Client: The target is an ArsR family transcriptional regulator from Rhodobacterales: MKENAAQAAAFLKVLAHEGRLMILCHLGAGERSVGELEALLDMRQAAVSQMLARLREEGFVKTRRDGKTIYYALNDGKAAHVIELLYSLFCEPDH

The starting nanobody, numbered sequentially, is: QVQLQESGGGLVQAGGSLRLSCAVSGIRSYTGNMYWYRQAPGKQRELVAIIRANDNTEYADSAKGRFTISRDNTKNTVYLQMDNLKPEDTAVYYCNAEWFLRDYWGQGTQVTVSS

The two are predicted to dock like this:
Amino acid sequence: MKENAAQAAAFLKVLAHEGRLMILCHLGAGERSVGELEALLDMRQAAVSQMLARLREEGFVKTRRDGKTIYYALNDGKAAHVIELLYSLFCEPDH
Amino acid sequence: QVQLQESGGGLVQAGGSLRLSCAVSGIRSYTGNMYWYRQAPGKQRELVAIIRANDNTEYADSAKGRFTISRDNTKNTVYLQMDNLKPEDTAVYYCNAEWFLRDYWGQGTQVTVSS
């Protein structure tokens, strides 16, 4: 019980960041490059890259290279499930 | 509850054109990957076209130069424009979507191309 709660809390701490949440929400719809995420979030490349690095370190995203472009995608089913729930509660609350 | 509904199928003469639609419901705006598959009688379902979340498109060899996938995010709808249709294009066409690592499928729409 105590070890499981600590693990869940650590998981939630990674998600407790507006920018990282927005990245994960956009990745729910499929893989995206850093440039696509910059445009979607209206943020600088350095900020997006830093947030992606944190998510990748924690195992929440994975990468795929297509030529010179690196794409990020959701990697973790637990994260996908949690972010989908948050999306339904805050972005589409009536259904 | 993401739901997909295909429309636009029908009977057409060889050389003709059809535009298939895939309407997405159950969410306000769907901008993810969308796929068109088809399945002819007695054959396995095969991929026809992809439009990715970044709007890049990919086509099966059998569709290149004749089919165009596109989307209208204001209508939450993905299209497959099929030109220069051939009898071998006869199949049930399905759209497919991924949403938070889950797959969703439509019911399919019949396309029949007569010679």
């Amino acid at each position: 019980m105590k070890e499981n709660a600590a693990q869940a809390a650590a998981f939630l701490k990674v998600l407790a960041h507006e920018g990282r949440l927005m990245i994960l929400c956009h990745l729910g719809a499929g893989e995206r490059s850093v440039g696509e995420l910059e445009a979607l979030l209206d943020m600088r490349q350095a900020a997006v890259s830093q947030m992606l690095a944190r998510l990748r370190e924690e195992g929440f995203v994975k990468t795929r290279r297509d030529g010179k472009t690196i794409y990020y995608a959701l990697n973790d089913g637990k994260a996908a499930h949690v972010i989908e729930l948050l999306y339904s509660l805050f972005c589409e609350p009536d259904h | 509850q993401v739901q997909l509904q295909e429309s636009g199928g029908g009977l057409v003469q060889a050389g003709g054109s059809l535009r298939l639609s895939c309407a997405v419901s159950g969410i306000r705006s769907y901008t993810g990957n969308m796929y068109w598959y088809r399945q002819a009688p007695g054959k396995q379902r095969e991929l026809v076209a992809i439009i990715r979340a970044n709007d890049n498109t990919e086509y099966a060899d059998s569709a290149k130069g004749r089919f165009t996938i596109s989307r209208d995010n204001t209508k939450n709808t993905v299209y497959l424009q099929m030109d220069n249709l051939k009898p071998e294009d006869t199949a049930v066409y399905y759209c497919n979507a991924e949403w938070f690592l889950r797959d969703y499928w439509g019911q399919g729409t019949q396309v029949t191309v007569s010679s």

Consultant: Every structure and outcome here is predicted, and none is measured.

Client: Could you tell me whether the nanobody edits G32→F in CDR1, with A53→Q and N54→W in CDR2, tend to improve or spoil binding? The start has no reliable pose, so its contacts are unknown.

Consultant: They tend to spoil predicted binding. All three side chains grow, but the placement stays uncertain, so contacts offer no explanation.

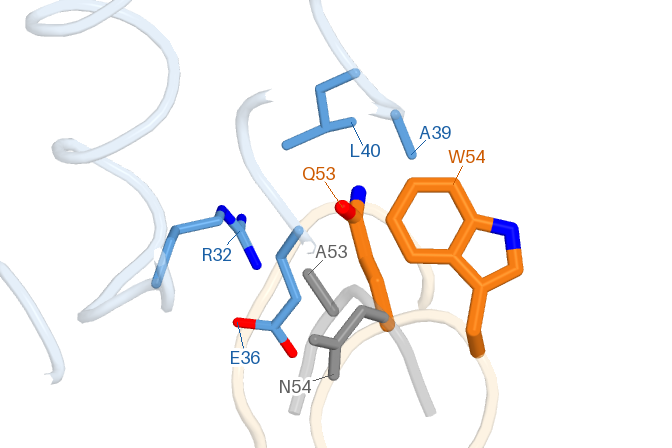
Nanobody N54→W and A53→Q near target R32, E36, A39 and L40, with the old binder laid onto the new pose, old side chains gray, new ones orange and target residues blue. Here and below, any dashes link polar atoms that lie close in one sampled model; the description keeps to bonds found in a majority of the models.

Client: Gain, loss or no change from G32→Q, N56→V and L101→P, one in each CDR of the start?

Consultant: A predicted loss, again without a trustworthy pose. Proline might restrict CDR3, but its effect cannot be separated from the others.

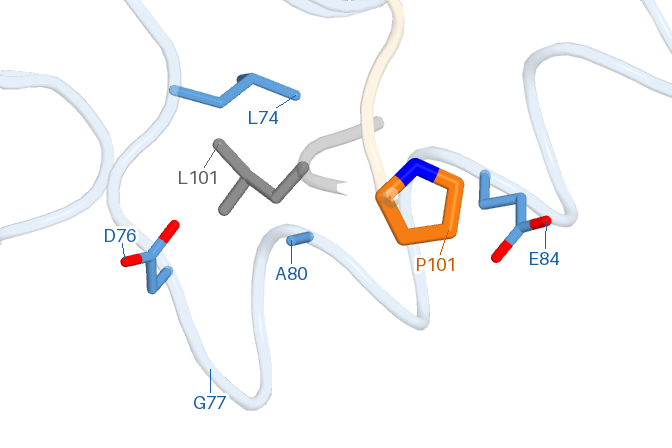
Nanobody L101→P near target L74, D76 and A80.

Client: Sort I27→L and N33→S in CDR1, plus F100→Y in CDR3, into one bin: stronger binder, weaker binder or no change.

Consultant: Weaker binder, as modelled. The chemical changes are modest, and no clear binding mode emerges to explain their cost.

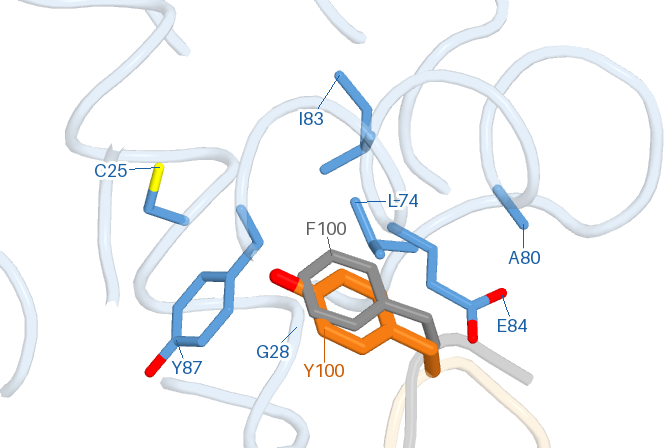
Nanobody F100→Y near target G28, L74, I83 and Y87.

Client: Would a design with R28→H in CDR1, and F100→V and R102→K in CDR3, outcompete the start?

Consultant: No, it is expected to lose. Valine offers less hydrophobic surface than phenylalanine, but with three edits and an unsettled pose, that explanation is a guess. The start remains the working design.

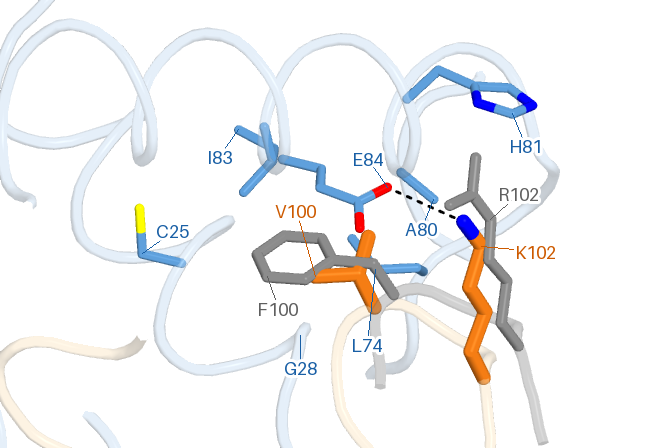
Nanobody F100→V and R102→K, with target L74, A80, I83 and E84.

Client: If we make N33→L alone in CDR1, do we lose affinity?

Consultant: No, we gain predicted affinity, and this becomes the working design. A credible pose appears, with a backbone-to-backbone hydrogen bond between nanobody L33 and target A29. That bond needs no particular side chain, so leucine probably helps indirectly, perhaps by settling the loop or being easier to bury than asparagine.

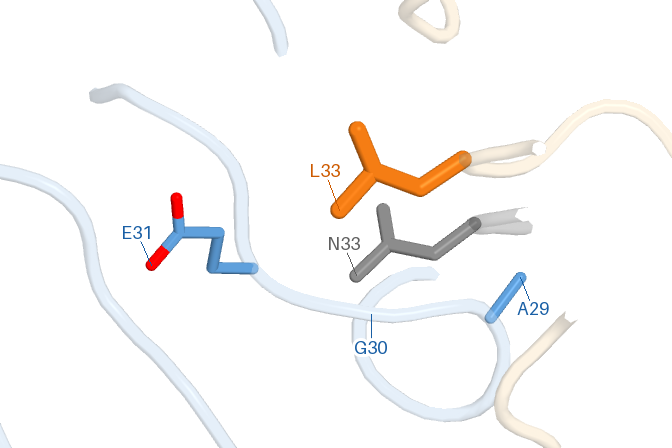
Nanobody N33→L near target A29, G30 and E31.

Client: In that pose, nanobody R28 rests against target E92 and P93, W99 against target G28, A29 and Y87, and L101 against target L74 and A80. Do R28→N, W99→F and L101→V tend to improve or spoil binding?

Consultant: They spoil predicted binding badly, and the pose becomes unreliable. Each edit shrinks a contacting side chain, so lost packing is a plausible cause.

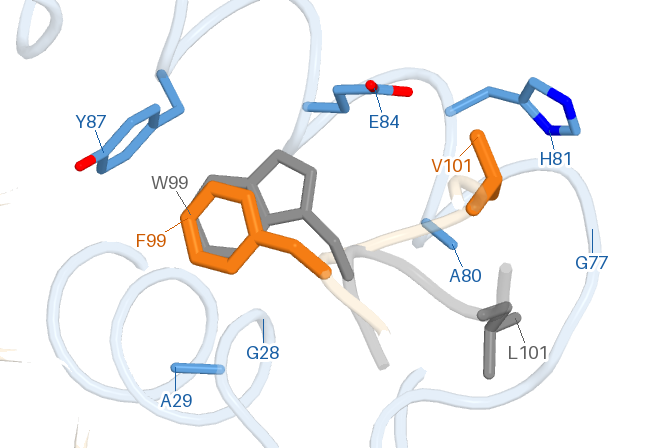
Nanobody W99→F and L101→V near target G28, A29, A80 and Y87.

Client: Take W99→F by itself, changing the CDR3 ring that lies on target G28, A29 and Y87. Gain, loss or no change?

Consultant: A large predicted loss, with no dependable pose. This edit could account for the previous result, although that doesn't clear its companions. Target glycine and alanine leave a shallow surface, which tryptophan's broad double ring probably covers better than phenylalanine.

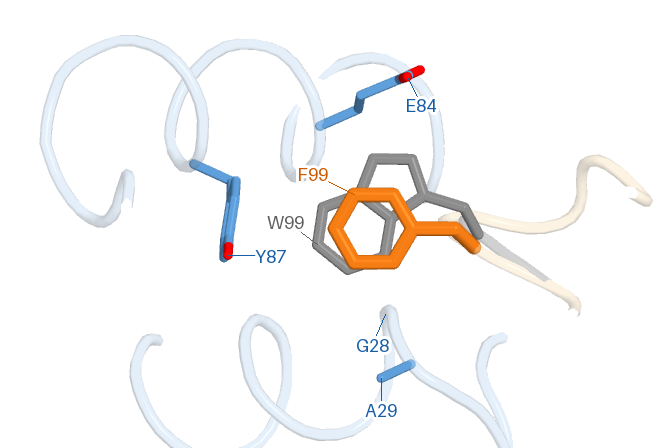
Nanobody W99→F near target G28, A29 and Y87.

Client: In CDR2, R52 forms a salt bridge with target E31, leans on target Y71 and sits near the like-charged target R64. Which bin for R52→K: stronger, weaker or unchanged?

Consultant: Weaker, by prediction, and the placement turns uncertain. Lysine keeps the charge, so arginine's reach and flat guanidinium group seem to matter, perhaps for engaging the carboxylate and the ring at once.

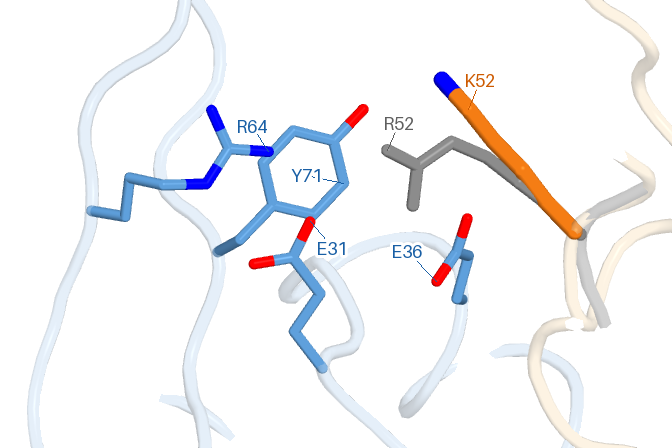
Nanobody R52→K, laid onto the earlier design's pose, near target E31, R64 and Y71.

Client: Nanobody Y30 lies against target A29 and hydrogen-bonds to its backbone, A53 grazes target R32, and L101 contacts target L74 and A80. Would Y30→M, A53→S and L101→K outcompete the working design?

Consultant: Plausibly not; they look evenly matched in the predictions, so the edits are not kept. Nanobody S53 hydrogen-bonds to target R32 and E36. Nanobody K101 retains the packing and adds a salt bridge to target D76 and a hydrogen bond to the target L74 backbone, while F100 trades target A80 for Y87. But nanobody M30 holds no steady contact, which may cancel those additions.

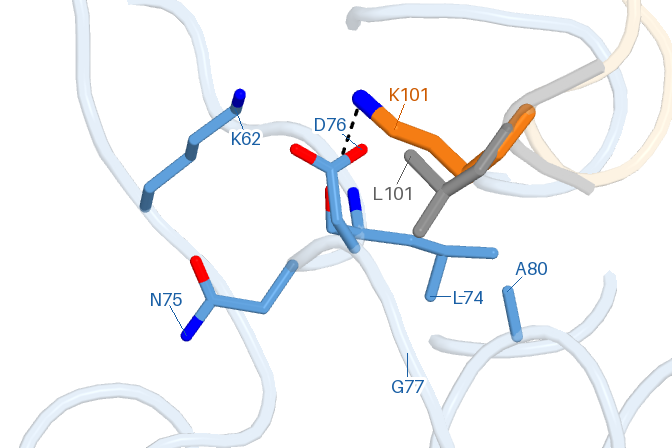
Nanobody L101→K near target K62, L74, D76 and A80.

Client: Nanobody F100 shares a backbone hydrogen bond with target G28 and nestles among target G28, L74, A80, I83 and E84. If we make F100→R, do we lose affinity?

Consultant: Yes, predicted affinity falls sharply, and no convincing pose remains. Although target E84 is acidic, the patch is mostly nonpolar, so burying a charge in place of the ring is probably costly.

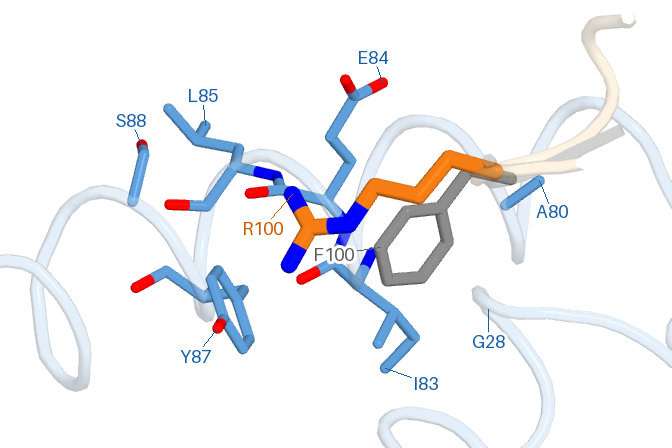
Nanobody F100→R, laid onto the earlier design's pose, near target I83, E84 and Y87.

Client: E58 in CDR2 has no lasting contact with the target. Does E58→D tend to improve or spoil binding?

Consultant: It tends to spoil modelled binding, and the pose becomes doubtful. Direct contacts don't explain this; the shorter side chain might disturb the nanobody's own structure.

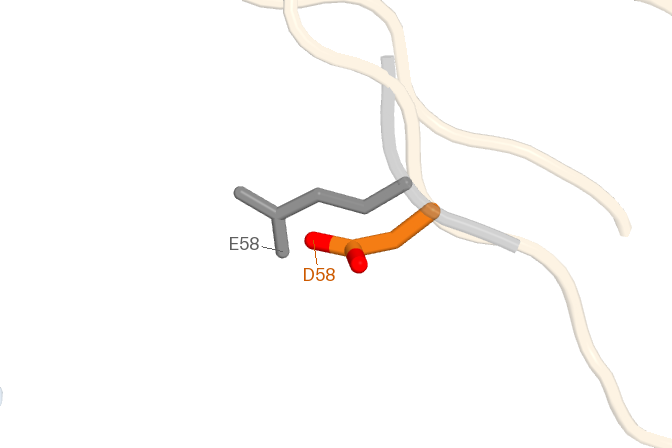
Nanobody E58→D, with no target residue close enough to draw.

Client: S29 in CDR1 only brushes target Y87. Gain, loss or no change from S29→R?

Consultant: Essentially no predicted change. The arginine finds no regular partner and probably faces solvent. The working design still carries only N33→L.

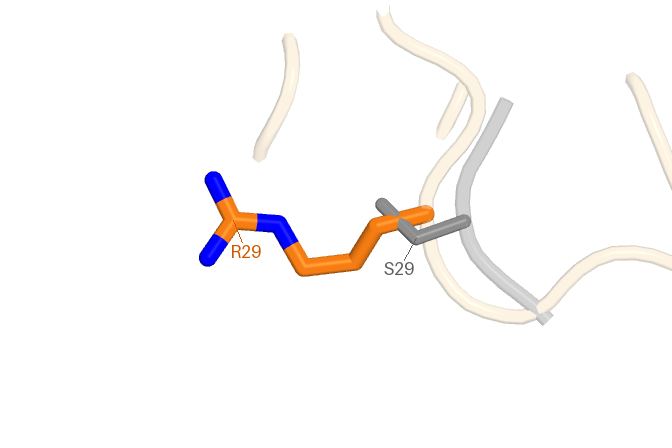
Nanobody S29→R, with no target residue within drawing range.

Client: Nanobody T31 and A53 both skim target R32, and L101 sits on target L74 and A80. Sort T31→N, A53→S and L101→K together: stronger, weaker or unchanged?

Consultant: Stronger, as predicted, and all three join the working design. Nanobody N31 hydrogen-bonds to target R32, S53 to target R32 and E36, and F100 picks up target Y87. Nanobody K101 again pairs with target D76 and bonds to the target L74 backbone, despite target K62 nearby. Lysine seems suited here, since its hydrocarbon stem preserves packing while its tip reaches the acid.

The earlier design with A53→S and L101→K only tied, so the difference could come from gaining N31, retaining nanobody Y30, or both.

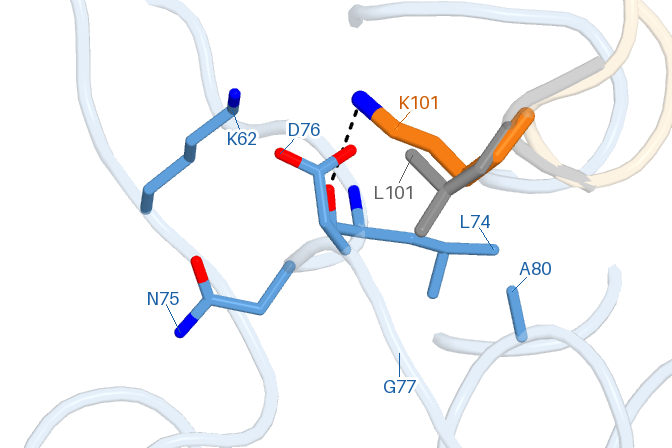
Nanobody L101→K beside target K62, L74, D76 and A80.

Client: G26 in CDR1 has only glancing contact with target E92. Would G26→R outcompete the working design?

Consultant: Plausibly not; their computed binding is about level, so glycine stays. Arginine also just grazes target E92, forming no salt bridge. An opposite charge at the rim apparently isn't enough.

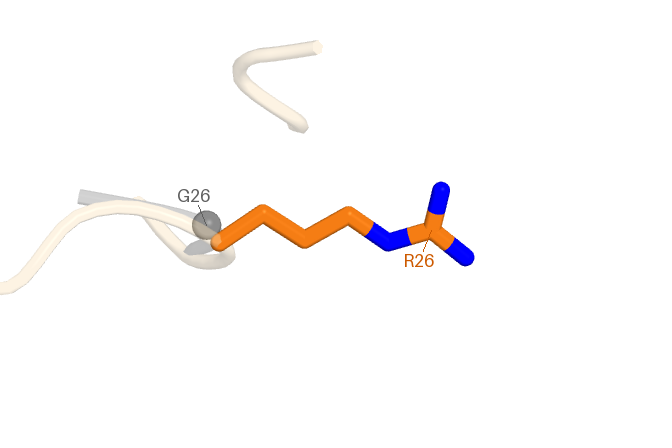
Nanobody G26→R, with no target residue near enough to show.

Client: N56 in CDR2 makes no consistent target contact. If we make N56→I, do we lose affinity?

Consultant: No, predicted affinity rises, and the edit is carried forward. Isoleucine makes no consistent contact either, so the interface doesn't explain the gain. An effect on the loop's shape is one possibility.

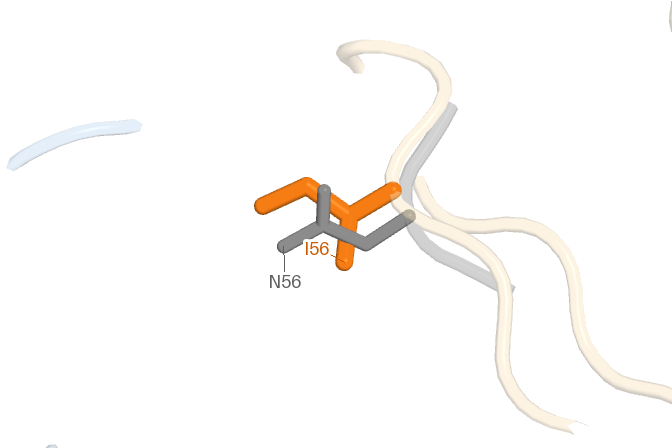
Nanobody N56→I, with no target residue close enough to appear.

Client: Nanobody L33 has its backbone bond to target A29, S53 hydrogen-bonds to target R32 and E36, and N54 lightly touches target E36. Do L33→I, S53→Y and N54→E tend to improve or spoil binding?

Consultant: They tend to improve predicted binding, giving a new working design. Nanobody I33 keeps the backbone bond, and both it and nanobody E98 now press against target G30. Nanobody Y53 gives up serine's side-chain hydrogen bonds, keeps a backbone bond to target E36 and covers target A39 and L40. Nanobody E54 scarcely reaches target A39. Added nonpolar packing may outweigh the lost bonds, but no single edit can take the credit.

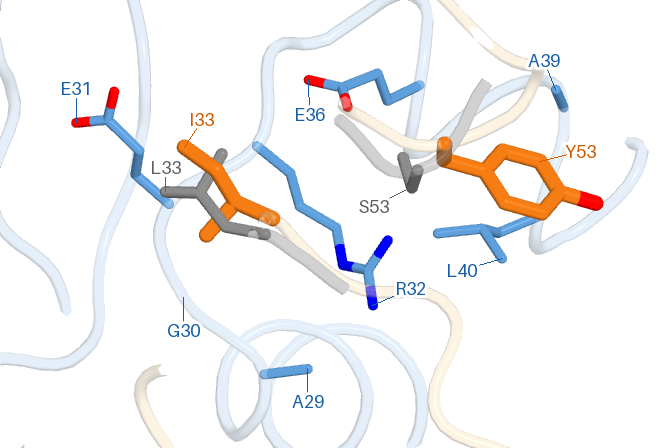
Nanobody S53→Y and L33→I near target A29, G30, E36, A39 and L40.

Client: Nanobody Y30 bonds to the target A29 backbone, Y53 covers target A39 and L40, and W99 spans target G28, A29 and Y87. Gain, loss or no change from Y30→F, Y53→R and W99→F?

Consultant: A large predicted loss. Nanobody F30 still touches target A29 but lacks the bonding hydroxyl, while F99 keeps tryptophan's partners. Nanobody R53 leaves the hydrophobic patch and bonds to the backbone of target A29 and E31, close to the positive target R32. Nanobody N31 loses its hydrogen bond to that arginine, I33 loses both its contacts, and E54 approaches the like-charged target E36. The interface appears to shift unfavorably, though W99→F was already very damaging alone, so the other edits' share is unclear.

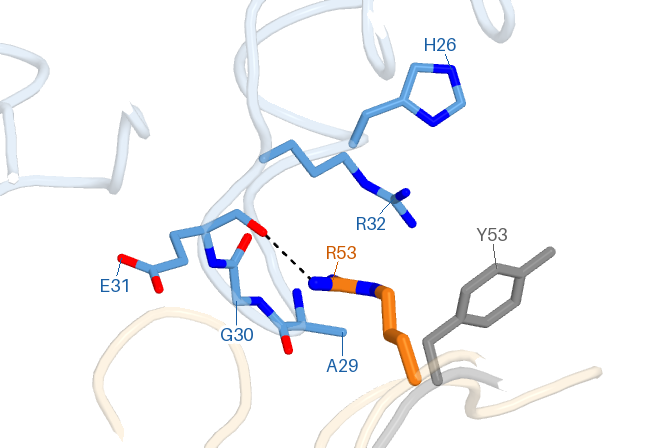
Nanobody Y53→R near target A29, G30, E31 and R32, with the old binder laid onto the new pose.

Client: Where does W99→Q go, replacing the nanobody's ring over target G28, A29 and Y87: stronger, weaker or unchanged?

Consultant: Far weaker, as modelled. Glutamine only skims target G28 and Y87. Nanobody F100 also loses its packing against target L74, and K101 against target D76, suggesting that tryptophan helps seat its CDR3 neighbors.

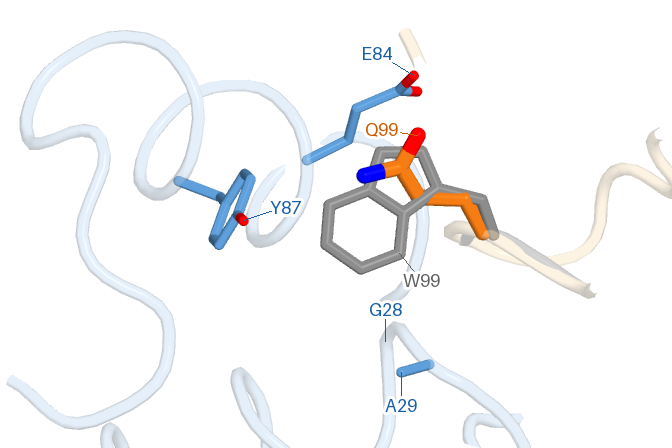
Nanobody W99→Q near target G28, A29 and Y87.

Client: In CDR1, R28 rests on target P93, Y30 and I33 hydrogen-bond to the target A29 backbone, and I33 meets target G30. Would R28→D, Y30→E and I33→F outcompete the working design?

Consultant: No, it is expected to lose by a wide margin, and its pose is unresolved. Two new acids may be unwelcome near the target's glutamates, glutamate cannot donate tyrosine's hydrogen bond, and phenylalanine may crowd target G30. These possible causes cannot be separated.

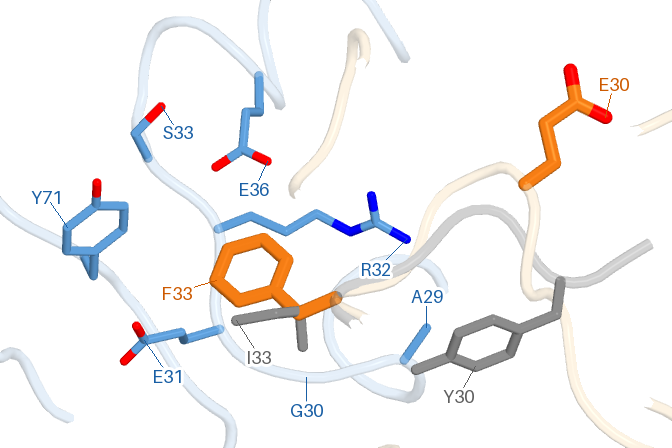
Nanobody I33→F and Y30→E, laid onto the earlier design's pose, near target A29, G30 and E31.

Client: Which design is best overall?

Consultant: The working design carrying T31→N, N33→I, A53→Y, N54→E, N56→I and L101→K: QVQLQESGGGLVQAGGSLRLSCAVSGIRSYNGIMYWYRQAPGKQRELVAIIRYEDITEYADSAKGRFTISRDNTKNTVYLQMDNLKPEDTAVYYCNAEWFKRDYWGQGTQVTVSS

It is predicted to bind far better than the start, with moderate confidence in its interface.

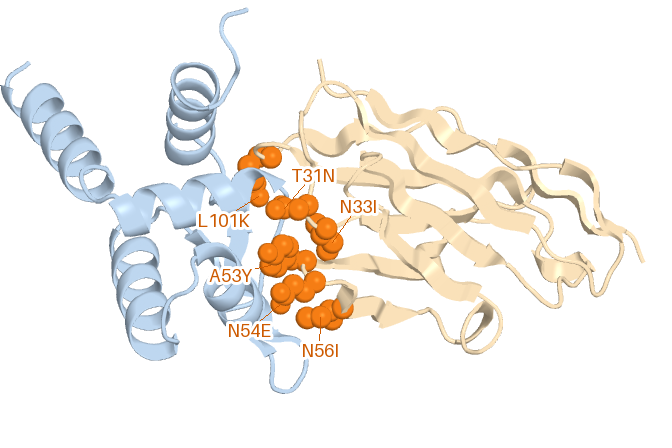
The whole final complex, with the target pale blue, the nanobody pale orange and side chains that differ from the start as orange spheres.

Client: What does this target want from a binder?

Consultant: The predictions favor an aromatic core in CDR3: W99 across target G28, A29 and Y87, and F100 against target L74, I83, E84 and Y87. In CDR2 they favor R52, pairing with target E31 and lying on target Y71. Single edits support these choices, along with an aliphatic residue over asparagine at nanobody position 33, whose backbone bonds to target A29.

With less certainty, because the edits come in groups, they favor Y30 donating a hydrogen bond to target A29, polar N31 meeting target R32, aromatic Y53 over target A39 and L40, and positive K101 reaching target D76. Nanobody I56 and E58 are also preferred, for reasons the contacts don't reveal.

In the nanobody, the predictions argue against shrinking W99, putting arginine at position 100, or combining acids at 28 and 30 with a bulky ring at 33. Even the conservative R52→K and E58→D carry a predicted cost, while arginines at the peripheral positions 26 and 29 bring no expected benefit.